# Side-chain replacements in a nanobody against a SarA/SarZ/Rot-like protein

Target, a SarA/SarZ/Rot-like helix-turn-helix transcriptional regulator from Mammaliicoccus sciuri (possibly one domain of it): MKVEEFIEYELHRKIFLTPIKDNYQLTRDELLLLGIFQKFDYINEVYLTDFIYLANKYQLHYTKPLKSLASKNFFKKKRLIEDERTVILYDINYRKINDIFNHINSEIFN

Starting binder, a nanobody: QVQLVESGGGLVQAGGSLRLSCAASGSISLDRTVGWYRQAPGKQRELVAAIDIFDDAVYADSVKGRFTLSRDNAKNTVYLQMNSLKPEDTAVYYCNVHDEPDYWGQGTQVTVSS

Backbone model:
């Protein structure tokens, strides 16, 4: 990507994010975390430590948007019986994520 | 090096209260599952309470209803409020941040006299 292409994206970013928020009630940070979920290649159970590691690699904010996505039923969480510190994200709604991304591609990004 | 510091321990009478603090510094983030463990002399270390990033807490049965975990992100600190203390609560209390690897504090002594 050339710097001019990055600047053009940044200048128009809000034009893309406004309809996403209006249609799906998703913030930029929430949308980015849905993209992080897709990087796990449809794995149904993801260790929270692995999710956080990947989010931090991209310098993303994750705490508030993860809580928000959980309340929107994008995933569930559980703790291991043998180690209650270990949190697993499971029942990740990849169908819902994919449907949203497909709609964004067809209706907003064209 | 370990950058978790527990404080707030001490001597207290049965029925009293203490508030333990776990402060993180440097590169350690409390945007994790944070727990408190305790170890009495001659006993194994046991989980007292843990709080995850969703603010959901779990408590050992022996402390449920008496102890409360909370998080202050502005101060990068987790607190354990201990009420209605019993002599059985006497132990060294350790803060833990669940990561790979885990981070542990050095511990703070809590002594409950009858």

The site spanned helices bearing the target's L48, I52, L66 and K67, strands bearing K77 and R79, and loops bearing Y62 and R85. Numbering is sequential along each chain and follows no antibody scheme. Every structure and every gain, loss or tie described here was computed, not measured.

## 1. T33->Q and D55->E

The binder's T33, in CDR1, lay against target R85, while D55, in CDR2, formed a salt bridge with target K67. With both lengthened, the design ranked lower than the start. No reliable binding mode emerged, and neither replacement could be blamed individually.

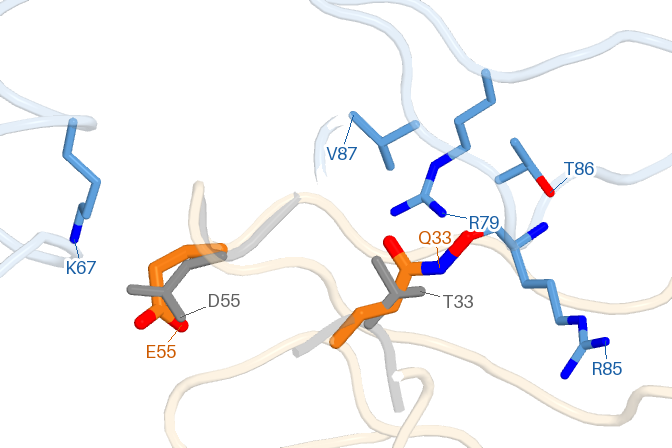
T33->Q and D55->E with target K67, R79 and R85, showing old side chains in gray, new ones in orange and target residues in blue. Only one of the repeated predictions is pictured each time, with dashes for its possible hydrogen bonds; the text goes by what most predictions agree on, which may be fewer bonds.

## 2. R32->G and I53->N

In CDR1, R32 touched target I52 and hydrogen-bonded to target Y62; in CDR2, I53 rested on target L48. The pair came out far behind in the prediction, with no dependable placement of the nanobody. Both replacements removed nonpolar surface, a plausible shared cause.

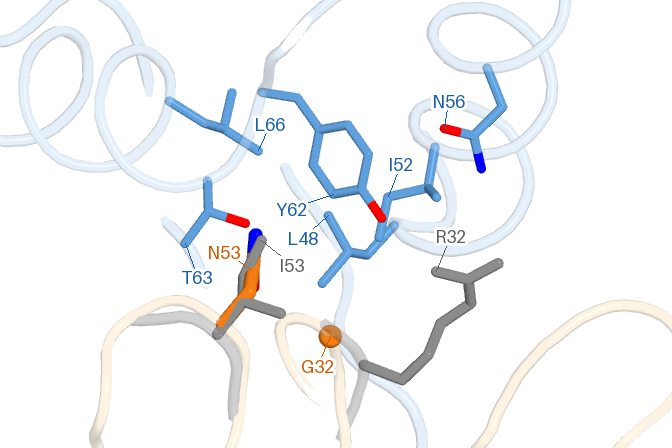
R32->G and I53->N with target L48, I52 and Y62.

## 3. A50->P

The binder's A50, in CDR2, only grazed target R79. Proline left the ranking essentially unchanged. It met target E84 and R85, and framework L47 also reached that arginine, but these contacts brought no evident benefit. Alanine stayed.

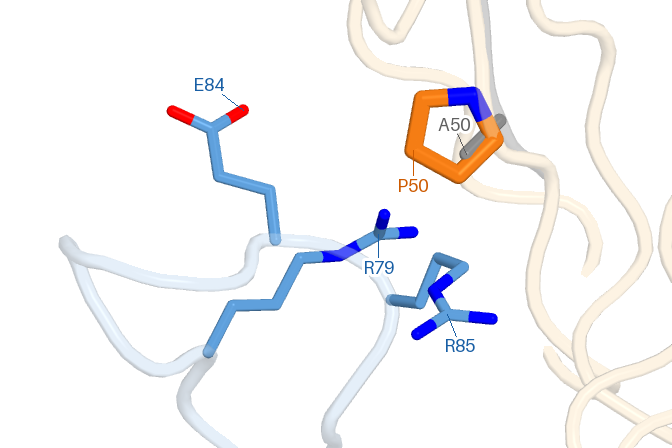
A50->P with target R79, E84 and R85.

## 4. D31->P and I53->T

D31, in CDR1, lay against target Y62 and hydrogen-bonded to it through the backbone, while the binder's I53 touched target L48. The modelled interface deteriorated sharply, and the binding mode became uncertain. Proline may have distorted the loop, or threonine may have covered the leucine poorly.

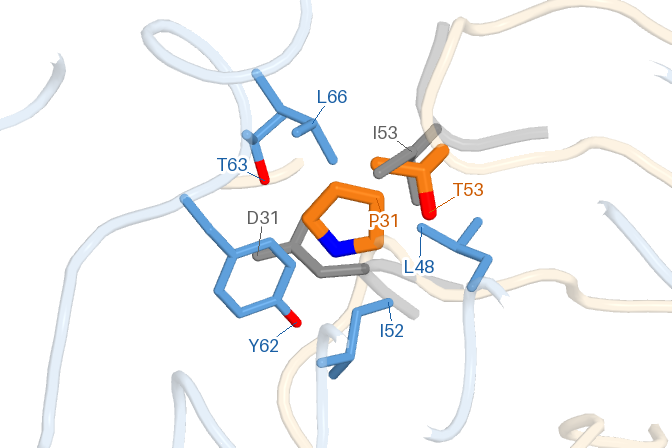
D31->P and I53->T with target L48, I52 and Y62.

## 5. D31->A

This step removed only the carboxylate of D31, the neighbour of target Y62. The design ranked about level with the start and was not kept. Alanine preserved both the contact and the backbone hydrogen bond, suggesting that the aspartate's charge contributed little.

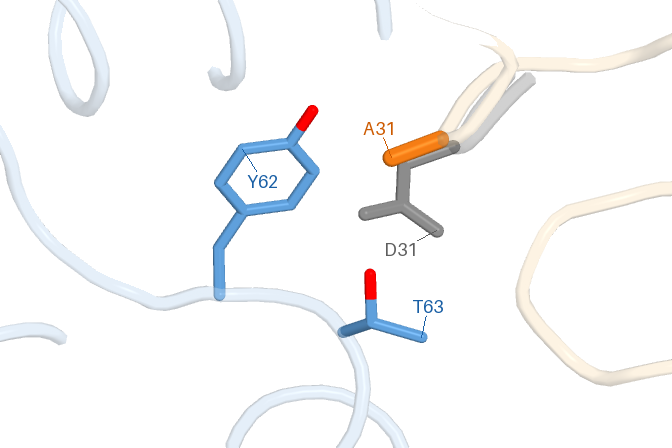
D31->A with target Y62 and T63.

## 6. D31->E

The same aspartate beside target Y62 was lengthened by a methylene group. The modelled interface improved, making this the best design so far. E31 kept the tyrosine contacts and added a hydrogen bond to target T63, which aspartate and alanine were probably too short to form.

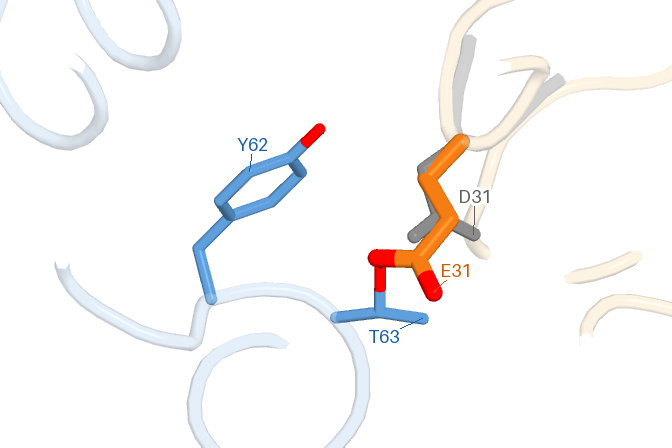
D31->E with target Y62 and T63.

## 7. A50->P

Proline was tried again, now alongside E31, where the binder's A50 brushed target R79 and R85. The prediction showed no real change, and alanine remained. P50 met target E84 and R85 and binder L47 reached R85, but binder V58 left E84, so gains and losses may have cancelled.

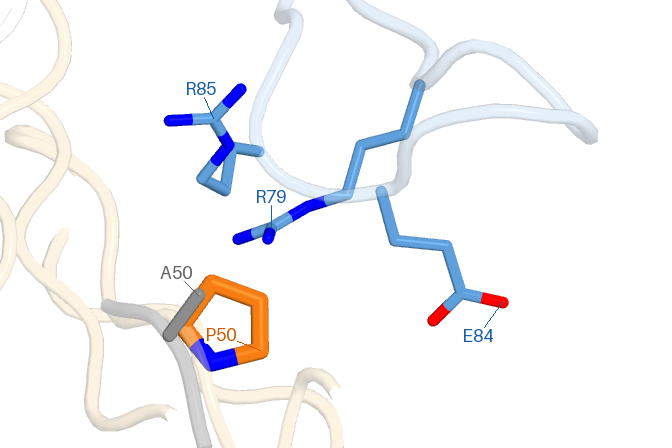
A50->P with target R79, E84 and R85.

## 8. I51->L

I51, in CDR2, had only marginal contact with target R79. Its isomer tied with the best design so far and was not adopted. Leucine was just as peripheral, which probably left its different branching with little to affect.

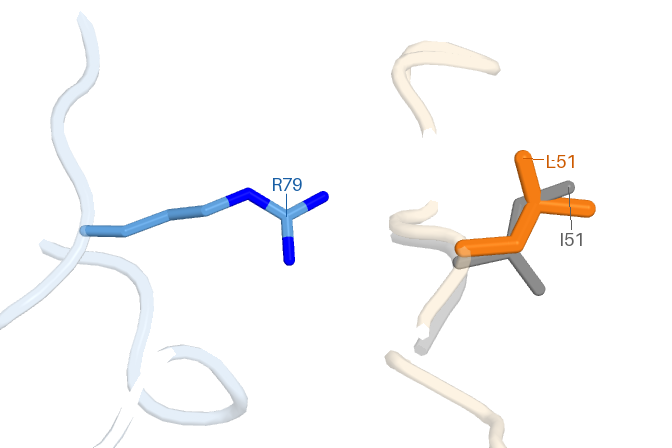
I51->L with target R79.

## 9. R32->M

The binder's R32, touching target I52 and hydrogen-bonded to Y62, gave way to a long but nonpolar side chain. The design ranked far lower and could not be placed with confidence. Length alone was apparently insufficient, implicating the arginine's charged, hydrogen-bonding tip.

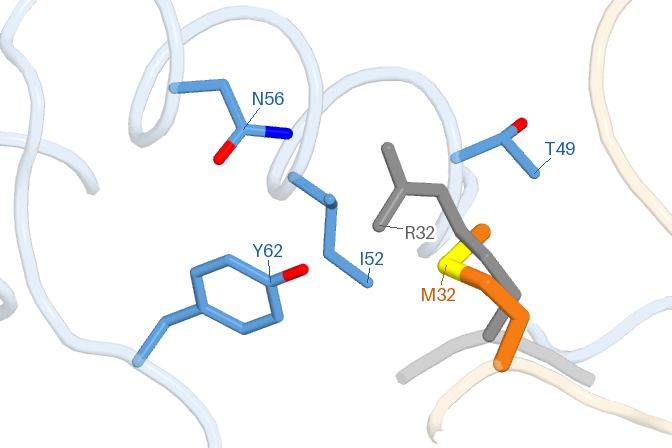
R32->M with target I52, N56 and Y62.

## 10. F54->L

F54, in CDR2, sat among target L66, F75, L89, K67 and K77. Leucine came out behind in the prediction. It still touched L66 and the lysines but no longer reached F75 or L89, and a new contact between binder I53 and target Y62 did not compensate. The larger ring probably filled this hydrophobic pocket better.

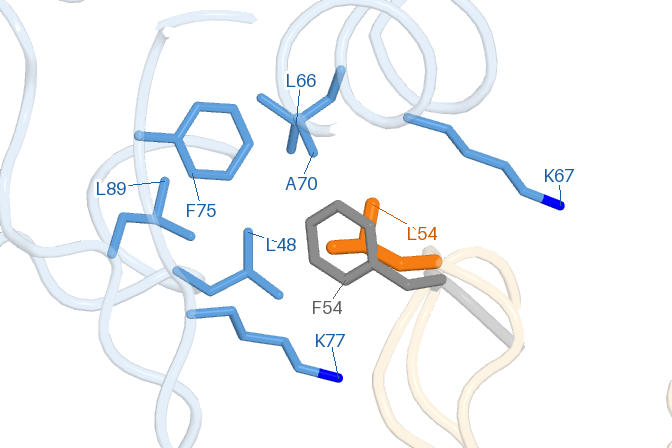
F54->L with target L66, K67, F75, K77 and L89.

## 11. E31->L and N96->Y

E31 engaged target Y62 and T63, while N96, in CDR3, hydrogen-bonded to target R85. Replacing both made the modelled interface deteriorate severely, leaving no trustworthy arrangement. Leucine cannot form a side-chain hydrogen bond to T63, and tyrosine may have crowded R85, but the effects were not separated.

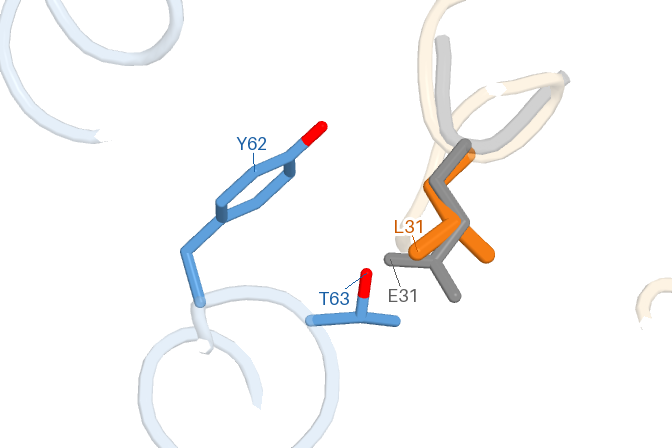
E31->L with target Y62 and T63.

## 12. E100->R

The charge was reversed at E100, a CDR3 residue with no persistent target contact. This design came out ahead in the prediction and became the best so far. R100 lay against target T49 and Y53 and formed a salt bridge with target D50. An acid that may have been repelled by this aspartate had become a complementary base.

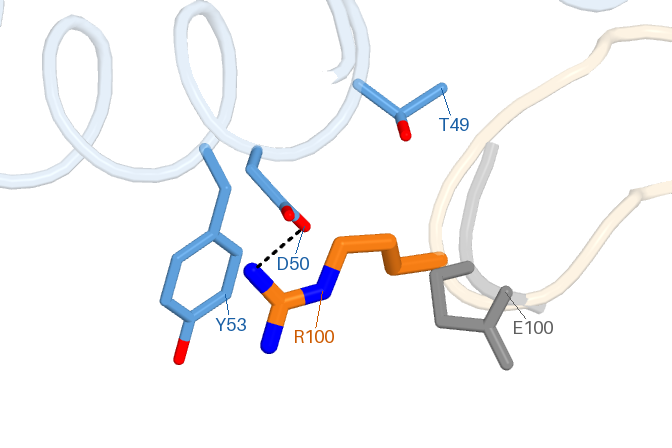
E100->R with target T49, D50 and Y53.

## 13. A50->P and N96->L

The binder's A50 skimmed target R79 and R85, and N96 hydrogen-bonded to R85. The combination ranked higher, and both replacements were carried forward.

L96 rested against target R85, while P50 made only faint contacts. Framework Y37 lost its hydrogen bond to R85, and binder V58 loosened from target R79 and E84. Since proline alone had been neutral, leucine was the likelier contributor, perhaps by covering the arginine's nonpolar stem, although it was never tested alone.

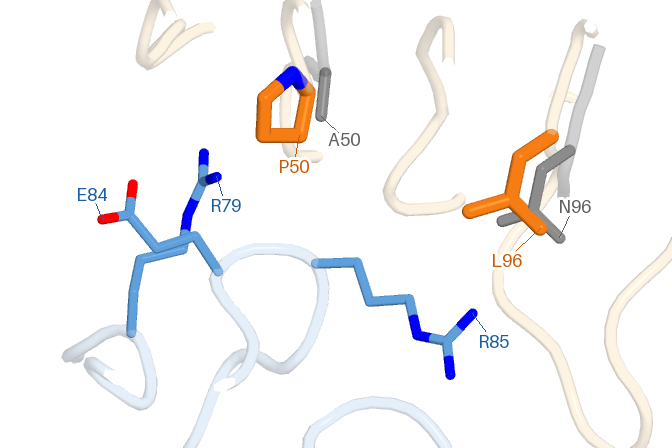
A50->P and N96->L with target R79, E84 and R85.

## 14. R100->F

R100 touched target T49 and paired with target D50. With phenylalanine there, the design fell far behind in the prediction and had no well-defined binding mode. Losing the salt bridge probably mattered, but the earlier glutamate had been tolerated without it, so the rigid ring may also have fitted badly.

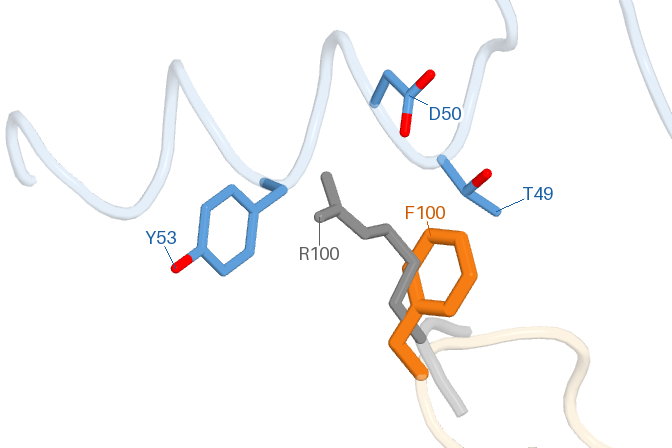
R100->F with target T49, D50 and Y53.

## 15. H98->F and R100->G

In CDR3, H98 contacted target T49 and R85, and R100 contacted target T49 and D50. The double replacement ranked much lower, and its placement was unreliable. Glycine removed the salt bridge and may have loosened the loop; the share due to phenylalanine remained unknown.

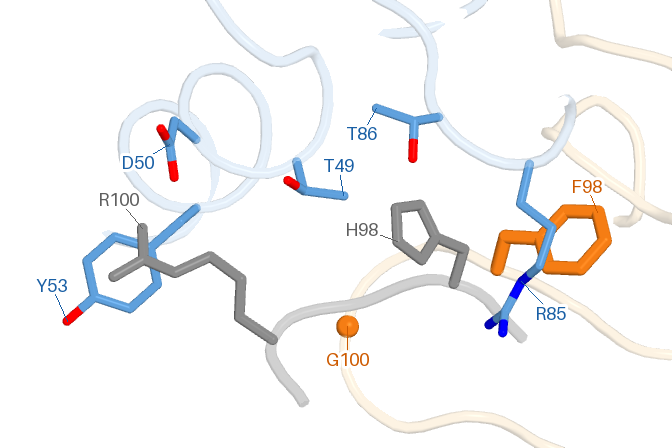
H98->F and R100->G with target T49, D50 and R85.

## 16. H98->E

An acid replaced the histidine beside target T49 and R85. The ranking hardly moved, and H98 was retained. E98 still touched T49 and formed a salt bridge with R85. Binder P50, I53 and V58 gained contacts, while R100 left T49. The new ion pair may have only repaid the cost of shedding water.

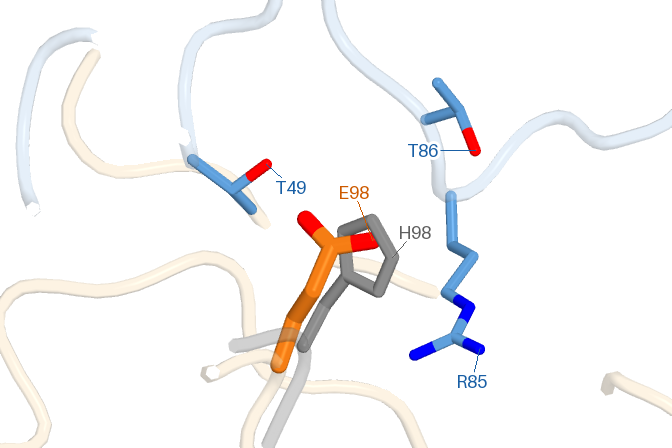
H98->E with target T49, R85 and T86.

## 17. V58->W

V58, in CDR2, by now scarcely reached target R79 and E84. Tryptophan improved the modelled interface and was kept. W58 lay against both residues, while binder P50 settled on target R85 and binder D52 touched target V87. The broad indole probably covered side-chain surface that valine was too small to reach.

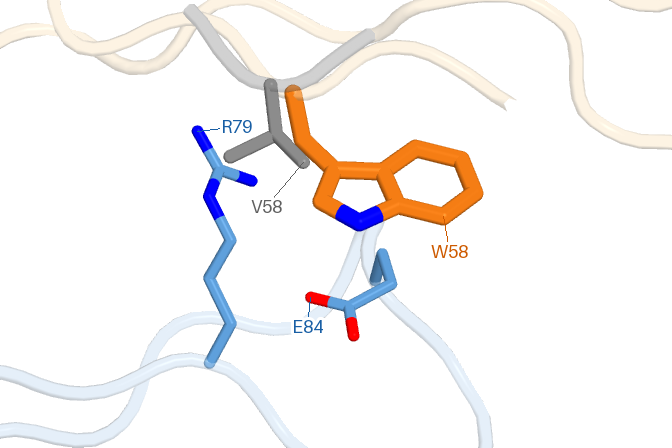
V58->W with target R79 and E84.

## 18. P50->A

The binder's P50, now resting on target R85, was returned to alanine. The two designs ranked about equally, and proline stayed. A50 only brushed target R79 and E84, and binder D52 lost its contact with target V87. The tie supported the inference that leucine had supplied the gain in step 13.

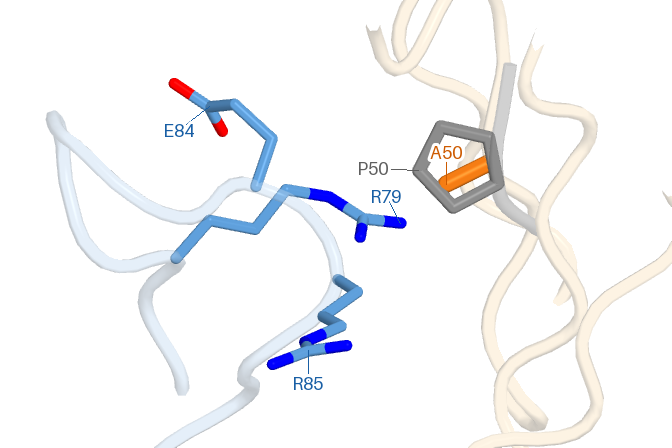
P50->A with target R79, E84 and R85.

## The final design

The overall best came from step 17 and carried D31->E, A50->P, V58->W, N96->L and E100->R. It ranked far higher than the start, with a confidently predicted interface.

Final sequence: QVQLVESGGGLVQAGGSLRLSCAASGSISLERTVGWYRQAPGKQRELVAPIDIFDDAWYADSVKGRFTLSRDNAKNTVYLQMNSLKPEDTAVYYCLVHDRPDYWGQGTQVTVSS

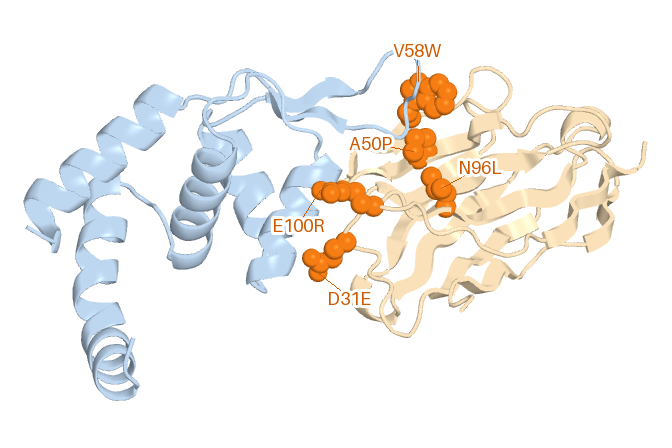
The final complex, with the target in pale blue, the binder in pale orange and side chains that differ from the start as orange spheres.

## What the target wants from a binder

The predictions favor an aromatic ring at binder position 54, filling the pocket at target L66, F75 and L89, and arginine at 32, beside target I52 and Y62. They also favor side chains with enough reach: glutamate at 31 for target T63, tryptophan at 58 for target R79 and E84, and arginine at 100 for target D50. Leucine at 96 probably suits the stem of target R85.

The binder's D52, D55, D56 and D102 paired with the target's basic K67, K77, R79 and R85, and binder I53 covered target L48, though none was tested alone. Binder positions 50, 51 and 98 tolerated the single replacements tried, and extra contacts there brought no advantage.

The predictions argue against shrinking F54, removing the charged tip of R32 or putting phenylalanine at 100. Polar residues at 53, proline or leucine at 31, tyrosine at 96, glycine at 100, phenylalanine at 98 and longer side chains at 33 and 55 also warrant caution, although each ranked lower only as part of a pair.